User: The target is the archaeal sulfur reduction protein DsrE.

Target sequence: MKVVIVVLDPPSSDRARKIMGLLEELAGLGTEVSVYFLGDGVYWGIKGCLDRFANSRAEFFVEEGDLEARGIQREILSERVNIVSEIVERLVYEIMERAERVISV

Starting antibody Fv: VH: EVQLVESGGGLVQPGGSLRLSCAASGFKFLDYYLHWVRQAPGKGLEWVAEFNPAFSKAYYADSVKGRFTISADTSKNTAYLQMNSLRAEDTAVYYCAREELWSPDNPNLIPFDYWGQGTLVTVSS VL: DIQMTQSPSSLSASVGDRVTITCRASQSIHNNLAWYQQKPGKAPKLLIYSATTLQSGVPSRFSGSRSGTDFTLTISSLQPEDFATYYCQQSLQFPLTFGQGTKVEIK

Computed backbone of the complex, before any changes:
């Protein structure tokens, strides 16, 4: 099963525990997981937030424009995240062509 | 026809350096993870590293972390393994293998469906 | 790290025999298990992925099964070309890890 997860809320939000619990559940079941941190969600890409996934094969993405808008420098990002641009084209491709499930949280 | 061809193996002294190449053809280079897997003479298989060419991201086994670096030239569909500070225990046949990165046509990922022929690295004084 | 323990390390069998090889994961990996065949001087060849799915072009005499963290490769009727070393591999977590191998030899 392939799951694409779009995360819009930052780690400081009340929803952070729910978001983290969902990611752990899916990754722990061997589900193929791609996580897109967009908007304020890009704060999840800062070093420390994804440490529990250091050994996970799940893929994590942060949107380049959202990083720039928030002044987040590449040097403080986790090595676990991939910086992506053209996010609309990428997500349309993923939703239409690859994912069996899309979850927005 | 899917092909992976390793090259660059040879004899090197401990502490030396060597660069391996994995030339890919017959598939979209950016759609696959590339892996290096090694096999010491008479021994089993050991995973060395994974490379995602779409994002230039690499993950390494602890035994090689800080000494080995993967890079790629996407215009040549070729990945490279730069091996520094080589040790006797790095002596092995080094294979490259592909793993599907994204598959619109296959909902189950197929690990290591194609492998190269391997290239021998000997680290000896 | 997830350790993969294969047994036996070697076995001797005759053409036509039923052969079973087991692989145990040190923790749950669900179905993230592949089996490879390797002949001397050759690269490994994928036989089975997702624990039970036969790779395209692999003969139907090969099968895989799972019970919890125990995985089994079965060759229902051994053929001359099946004398090789077999490896299991987990792909759930980094580092990707292989079993130590099982050598199947002519009796």
């Amino acid at each position: 099963m392939k799951v694409v997860i779009v995360v819009l809320d930052p780690p400081s939000s009340d929803r952070a525990r729910k978001i983290m619990g969902l990611l752990e559940e899916l990754a722990g079941l061997g589900t193929e997981v791609s996580v897109y941190f967009l908007g304020d969600g890009v704060y999840w890409g800062i070093k420390g937030c994804l440490d529990r996934f250091a050994n996970s094969r799940a893929e994590f993405f942060v949107e380049e424009g959202d990083l720039e808008a928030r002044g987040i420098q590449r040097e403080i990002l986790s090595e676990r995240v991939n910086i992506v641009s053209e996010i609309v084209e990428r997500l349309v491709y993923e939703i239409m062509e690859r994912a069996e499930r899309v979850i927005s949280v | 026809e899917v092909q992976l061809v390793e090259s660059g193996g040879g004899l090197v002294q401990p502490g030396g350096s060597l660069r391996l190449s994995c030339a890919a053809s017959g598939f979209k280079f950016l759609d696959y993870y590339l892996h290096w897997v090694r096999q010491a003479p008479g021994k089993g298989l050991e995973w060395v590293a994974e490379f995602n060419p779409a994002f230039s991201k690499a993950y390494y086994a602890d035994s090689v972390k800080g000494r080995f670096t993967i890079s790629a030239d996407t215009s040549k569909n070729t990945a490279y393994l730069q091996m520094n500070s080589l040790r006797a225990e790095d002596t092995a046949v080094y294979y490259c293998a592909r793993e599907e990165l994204w598959s619109p046509d296959n909902p189950n990922l197929i690990p290591f469906d194609y492998w190269g022929q391997g290239t021998l690295v000997t680290v000896s004084s | 790290d997830i350790q993969m323990t294969q047994s036996p390390s070697s076995l001797s069998a005759s053409v036509g025999d039923r052969v079973t090889i087991t692989c145990r994961a040190s923790q749950s990996i669900h179905n993230n298990l592949a089996w490879y065949q390797q002949k001397p001087g050759k690269a490994p060849k994928l036989l089975i992925y997702s624990a039970t799915t036969l790779q395209s072009g692999v003969p139907s005499r090969f099968s895989g099964s799972r019970s919890g963290t125990d995985f089994t490769l079965t060759i229902s009727s051994l053929q001359p070309e099946d004398f090789a070393t077999y490896y299991c591999q987990q792909s759930l977590q980094f580092p990707l890890t292989f079993g130590q191998g099982t050598k199947v030899e002519i009796k």

All structures and binding effects here are computed from modelled interfaces, not measured.

With each chain numbered sequentially, is heavy-chain F55V/Y59D predicted to be affinity-enhancing, affinity-reducing or neutral?

Reply: Strongly affinity-reducing, in the prediction. Heavy-chain F55 rests against target F61, N82, V84 and R90, while heavy-chain Y59 lies along target R80 and hydrogen-bonds to it. The design has no reliable bound structure. Losing two aromatic surfaces probably matters, but neither change can be blamed alone.

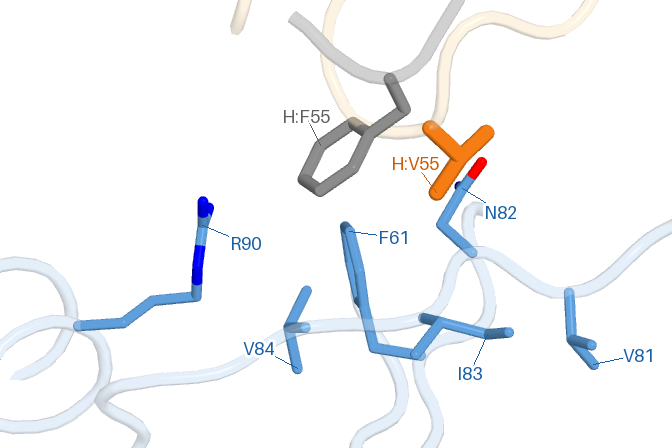
Heavy-chain F55V is overlaid on the parent pose, with the old side chain gray, the new one orange, and target residues including F61, N82, V84 and R90 blue. In every panel, a dashed line is a polar contact in that particular model; the text counts only contacts that most of the models share.

User: Is predicted binding gained or reduced with light-chain F94Q?

Reply: Greatly reduced, by prediction. Light-chain F94 covers the target's N55, S56 and R57 loop and forms a backbone-to-backbone hydrogen bond with N55. Glutamine could in principle keep that bond, yet the design cannot be placed confidently, suggesting that the ring's packing matters.

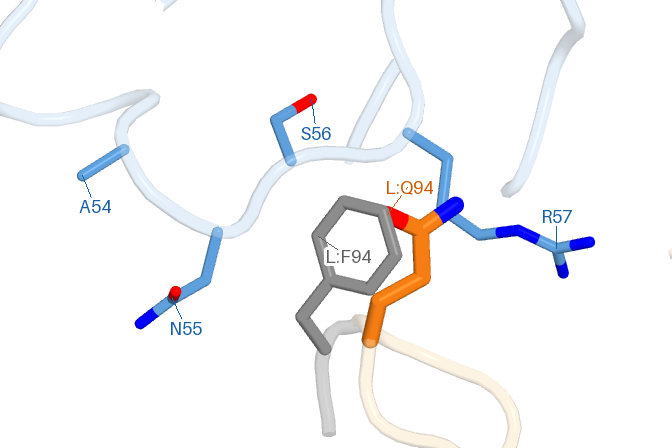
Light-chain F94Q is shown beside target A54, N55, S56 and R57.

User: Would light-chain Q93L hurt the antibody's grip?

Reply: No, binding is expected to hold steady. Light-chain Q93 sits against target N55, whereas leucine only grazes N55, S56 and R57. The glutamine's contact appears to contribute little.

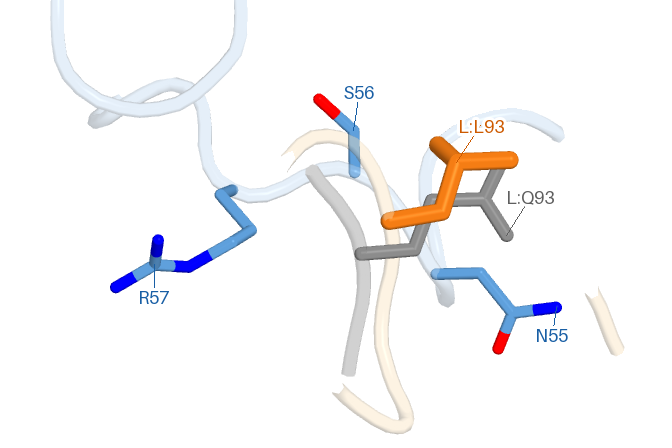
Light-chain Q93L appears with target N55, S56 and R57.

User: How would you classify heavy-chain L109Y?

Reply: Neutral for predicted affinity. In CDR-H3, leucine touches target E32, while tyrosine instead meets target R57 and hydrogen-bonds to it. This looks like an even trade, and the parent sequence stays.

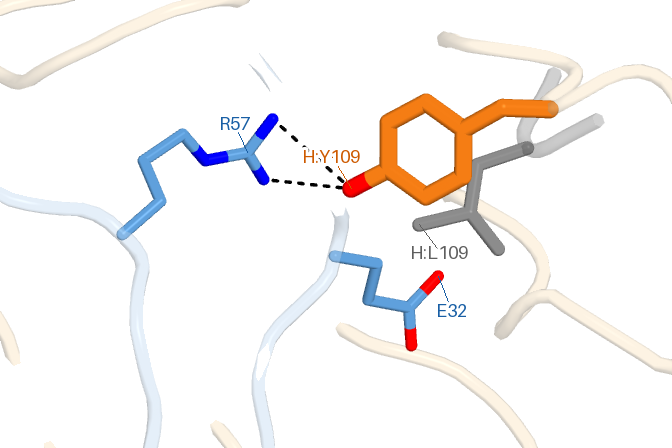
Heavy-chain L109Y is drawn with target E32 and R57.

User: Does heavy-chain N52T gain or lose binding in the model?

Reply: Neither; predicted binding is about unchanged. Threonine drops this CDR-H2 position's hydrogen bond to target E59. Heavy-chain K57 also leaves target N82, and light-chain H30 leaves target G28 and L29. New contacts from heavy-chain Y33 and L109 to target T31 may compensate.

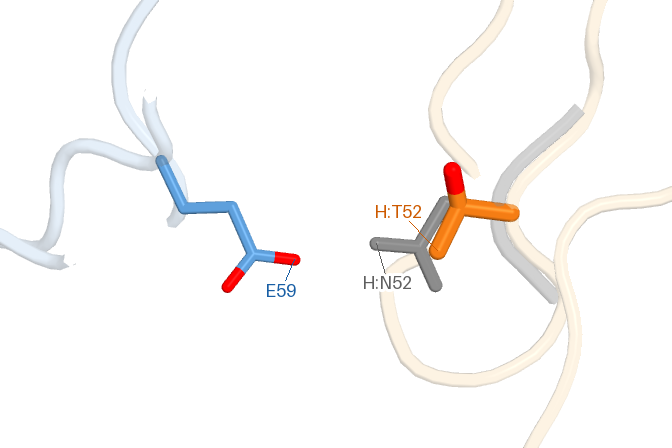
Heavy-chain N52T is shown with target E59.

User: Would light-chain F94K/L96H weaken the hold on the target?

Reply: Yes, predicted binding weakens sharply. Light-chain F94 and L96, both in CDR-L3, press against target R57, and no dependable complex emerges after their replacement. Lysine may repel that arginine and histidine may supply poorer nonpolar contact, but their effects are not separated.

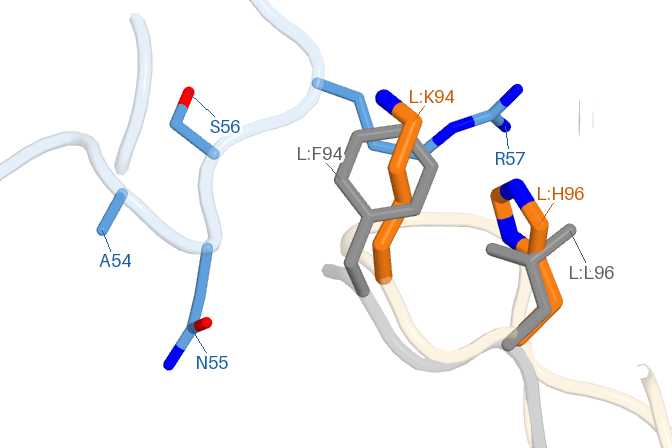
Light-chain F94K/L96H is overlaid on the parent pose near target N55, S56 and R57.

User: Classify the expected effect of heavy-chain Y33K.

Reply: It is predicted to enhance affinity, and this design becomes the parent sequence. In CDR-H1, tyrosine's hydrogen bond to target E59 gives way to a lysine salt bridge. Light-chain N32 also gains a hydrogen bond to the target L29 backbone. These gains may outweigh the cost of placing lysine near the similarly charged target R57.

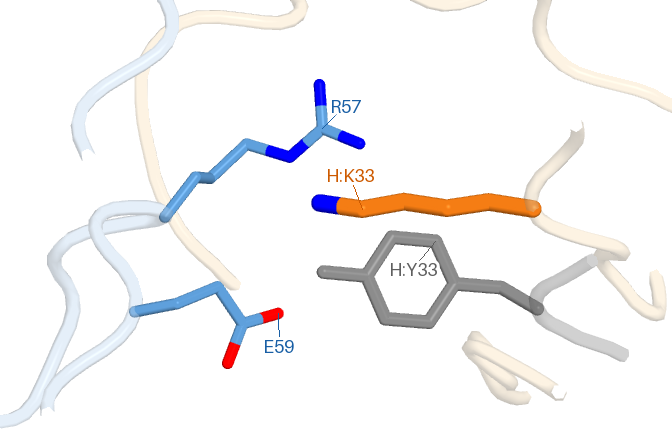
Heavy-chain Y33K appears with target R57 and E59.

User: Is modelled binding gained or reduced with heavy-chain K33H?

Reply: Neither; the prediction is about the same, so lysine stays. Histidine only brushes target R57 and E59, giving up both the salt bridge and the nearby like charge. Those losses may cancel, and the salt bridge seems not to be essential.

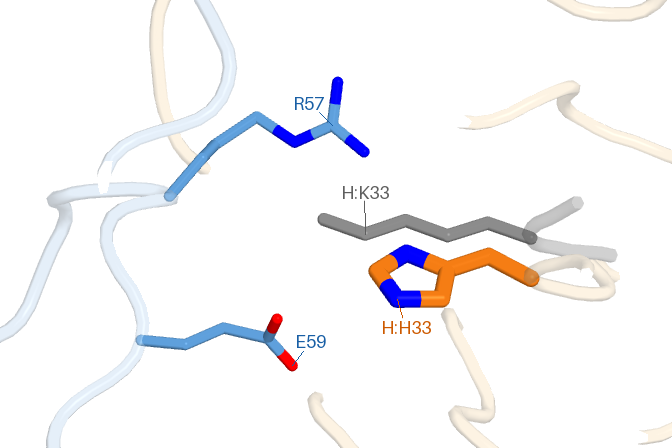
Heavy-chain K33H is drawn beside target R57 and E59.

User: Would light-chain L92V/L96D hurt binding?

Reply: Yes, a large loss is predicted. Light-chain L92 contacts target G28, and light-chain L96 contacts target R57. Shortening one and charging the other could undermine CDR-L3 packing, though the design's placement is too uncertain to show how.

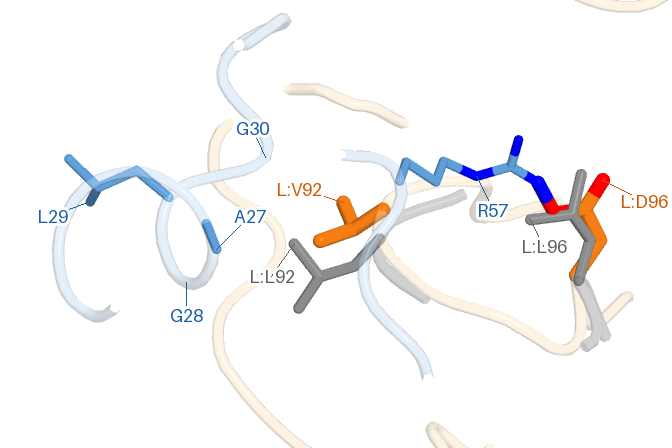
Light-chain L92V/L96D is shown with target A27 through G30 and R57.

User: Which class does heavy-chain L109Y with light-chain F94S fall into?

Reply: Strongly affinity-reducing, as computed. The old residues touch target E32 and the N55 to R57 loop, respectively, and the new ones cannot be located reliably. Heavy-chain L109Y is neutral alone in the earlier parent sequence, so replacing the light-chain ring with small, polar serine is the likelier cause.

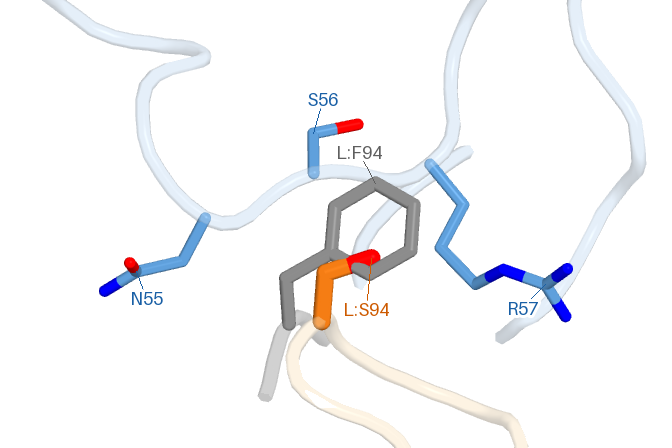
Light-chain F94S appears beside target N55, S56 and R57.

User: Does predicted binding rise or fall with heavy-chain L101Y and light-chain F94M?

Reply: It is predicted to fall. Methionine keeps the backbone bond to target N55 but lacks phenylalanine's packing along that loop. Heavy-chain position 101 switches from target R98 to E59, and heavy-chain W102 loses contacts with target M1, E32 and A99, although heavy-chain K57 gains a bond to the target V81 backbone. Either change could be responsible.

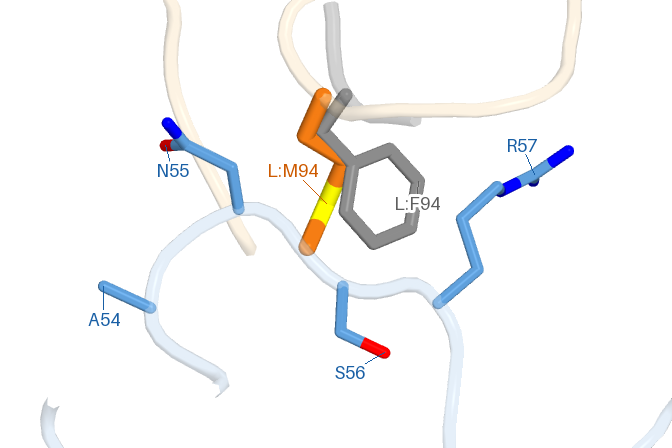
Light-chain F94M is drawn with target A54 through R57.

User: Would light-chain L92F loosen the grip?

Reply: Yes, weaker binding is expected. Phenylalanine keeps leucine's contact with target G28 and adds G30, but light-chain N32 loses its hydrogen bond to the target L29 backbone. The larger ring may disturb a neighboring bond worth more than the added contact.

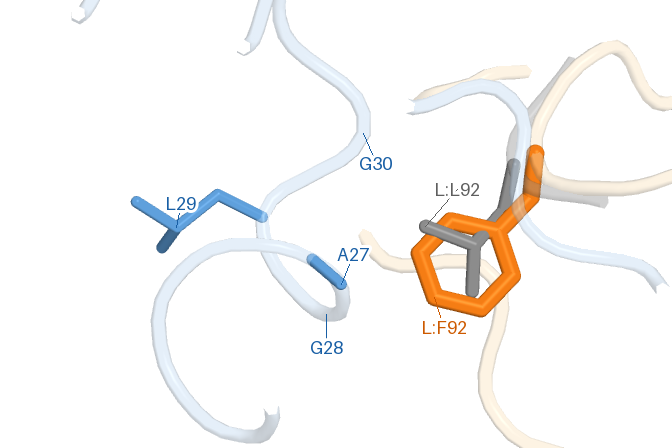
Light-chain L92F is shown near target A27 through G30.

User: How does heavy-chain D31M/E99D classify?

Reply: As strongly affinity-reducing in the prediction. Heavy-chain D31 hardly reaches target Y93, whereas methionine settles against Y93 and R98. The shorter acid at heavy-chain 99 retains the salt bridge to target R57. Elsewhere, heavy-chain P107 gains a backbone bond with target M1, while heavy-chain W102 loses target K2, E32 and A99. These mixed shifts do not clearly explain so large a drop.

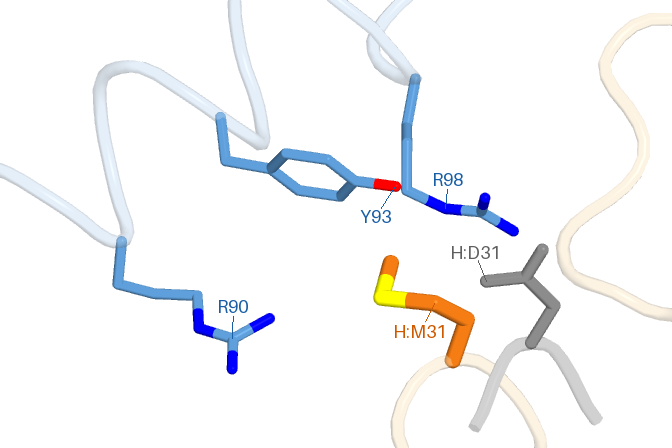
Heavy-chain D31M appears with target R90, Y93 and R98.

User: Is computed binding gained or reduced with light-chain L96D alone?

Reply: Greatly reduced, the prediction says. Leucine lies against target R57, and aspartate yields no trustworthy bound arrangement. An acid beside arginine sounds attractive, but heavy-chain E50 and E99 already pair with that residue. This spot probably needs nonpolar packing more than another negative charge.

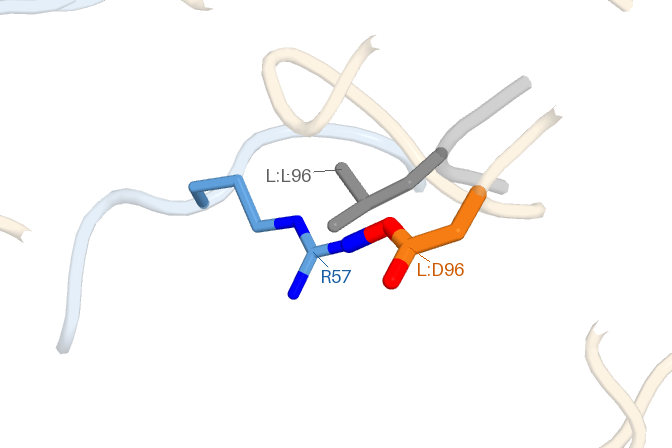
Light-chain L96D is drawn beside target R57.

User: Would heavy-chain W102F hurt the antibody's hold?

Reply: No, predicted binding stays level. This CDR-H3 tryptophan spans target M1, K2, R98, A99 and E100, and its backbone bonds to target E32. Phenylalanine keeps only target R98, which heavy-chain L101 no longer touches. New contacts from heavy-chain F55 to target N82 and heavy-chain K57 to the target V81 backbone may offset the losses.

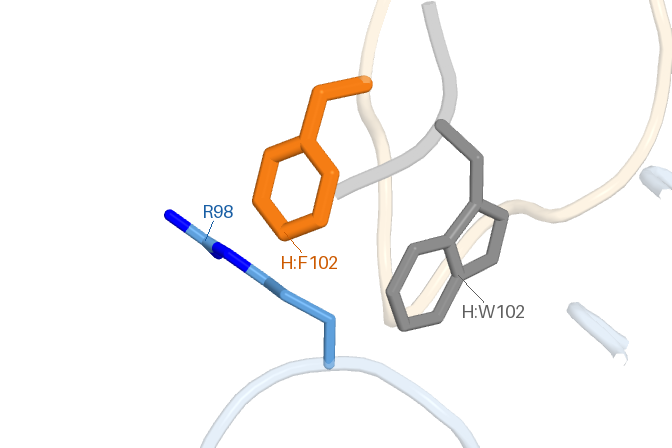
Heavy-chain W102F is shown near target R98, with the parent overlaid on the new pose.

User: Classify heavy-chain W102Y.

Reply: Affinity-enhancing by prediction, and it joins the parent sequence. Tyrosine retains tryptophan's contacts with target M1, K2, R98 and E100 and the backbone bond to E32, loses A99, and adds a hydrogen bond to E100. Heavy-chain K57 bonds to the target V81 backbone, as it does with the neutral phenylalanine, so the hydroxyl is the likely advantage.

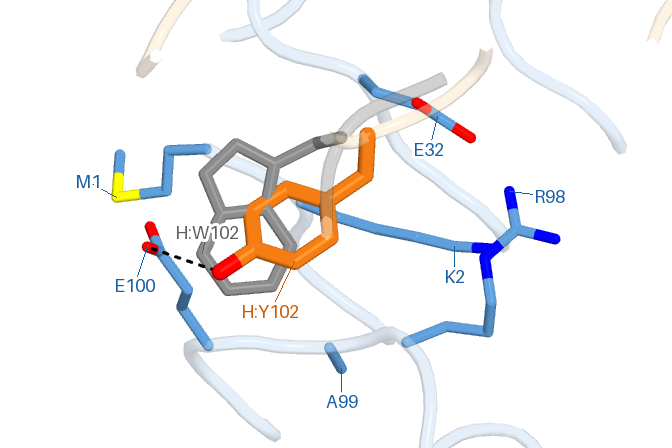
Heavy-chain W102Y appears among target M1, K2, E32, R98, A99 and E100.

User: Is predicted binding gained or reduced with heavy-chain D31P/F55Y?

Reply: Gained, as modelled, and both changes enter the parent sequence. At heavy-chain 55, tyrosine keeps target F61 and R90, trades N82 and V84 for E59, and hydrogen-bonds to E94. Proline loses aspartate's faint contact with target Y93. Heavy-chain Y59 gains a bond to target E59, while heavy-chain K57 loses its bond to target V81. The new hydroxyl plausibly helps, but proline could also contribute by stiffening CDR-H1.

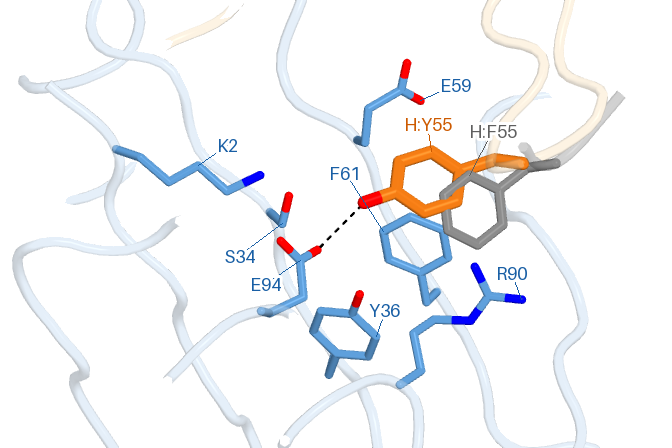
Heavy-chain F55Y is drawn with target residues including E59, F61, R90 and E94.

User: Would heavy-chain L109P with light-chain N32L hurt binding?

Reply: Yes, it is expected to weaken. Light-chain position 32 exchanges its hydrogen bond to the target L29 backbone for contact with G30, and proline loses heavy-chain L109's glancing contacts with target G30 and E32. Light-chain H30 gains a bond to the target G28 backbone, apparently too little to offset the lost bond or a constrained CDR-H3.

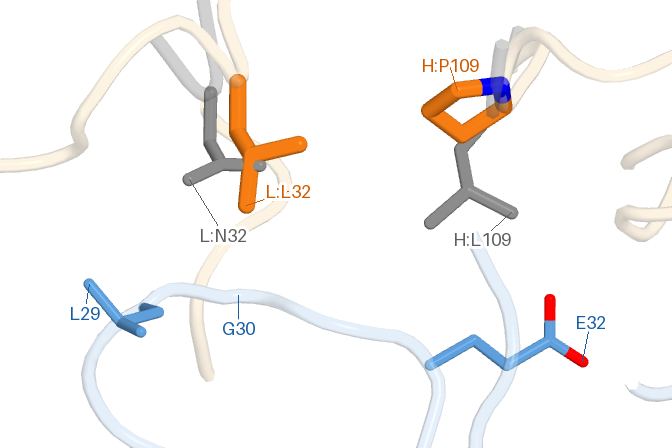
Light-chain N32L and heavy-chain L109P are shown with target L29, G30 and E32.

User: Which design is best overall?

Reply: The one carrying heavy-chain D31P/Y33K/F55Y/W102Y and the original light chain. It is predicted to bind far better than the start, with moderate confidence in its interface.

Final sequence: VH: EVQLVESGGGLVQPGGSLRLSCAASGFKFLPYKLHWVRQAPGKGLEWVAEFNPAYSKAYYADSVKGRFTISADTSKNTAYLQMNSLRAEDTAVYYCAREELYSPDNPNLIPFDYWGQGTLVTVSS VL: DIQMTQSPSSLSASVGDRVTITCRASQSIHNNLAWYQQKPGKAPKLLIYSATTLQSGVPSRFSGSRSGTDFTLTISSLQPEDFATYYCQQSLQFPLTFGQGTKVEIK

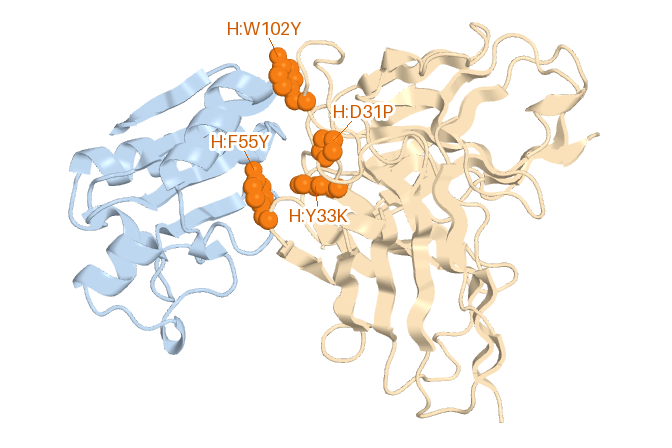
The final complex shows the target in pale blue, the antibody in pale orange, and side chains differing from the start as orange spheres.

User: What does this target want from a binder?

Reply: The predictions favor surrounding target R57 with both charge and packing: acids at heavy-chain 50 and 99, phenylalanine at light-chain 94 and leucine at light-chain 96. Along target G28 and L29, they favor the moderate bulk of light-chain L92 beside a hydrogen-bonding light-chain N32.

They also favor tyrosines that pack while bonding to target acids: heavy-chain Y102 with target E100 and, less certainly because it arrives with heavy-chain P31, heavy-chain Y55 with target E94. Lysine or histidine suits heavy-chain 33, although the lysine's salt bridge is absent from the final model.

Avoid replacing light-chain F94, putting an acid at light-chain 96, enlarging light-chain L92 to phenylalanine, or removing both rings at heavy-chain 55 and 59. Heavy-chain D31M/E99D is also strongly disfavored, even though it adds contacts at the changed sites.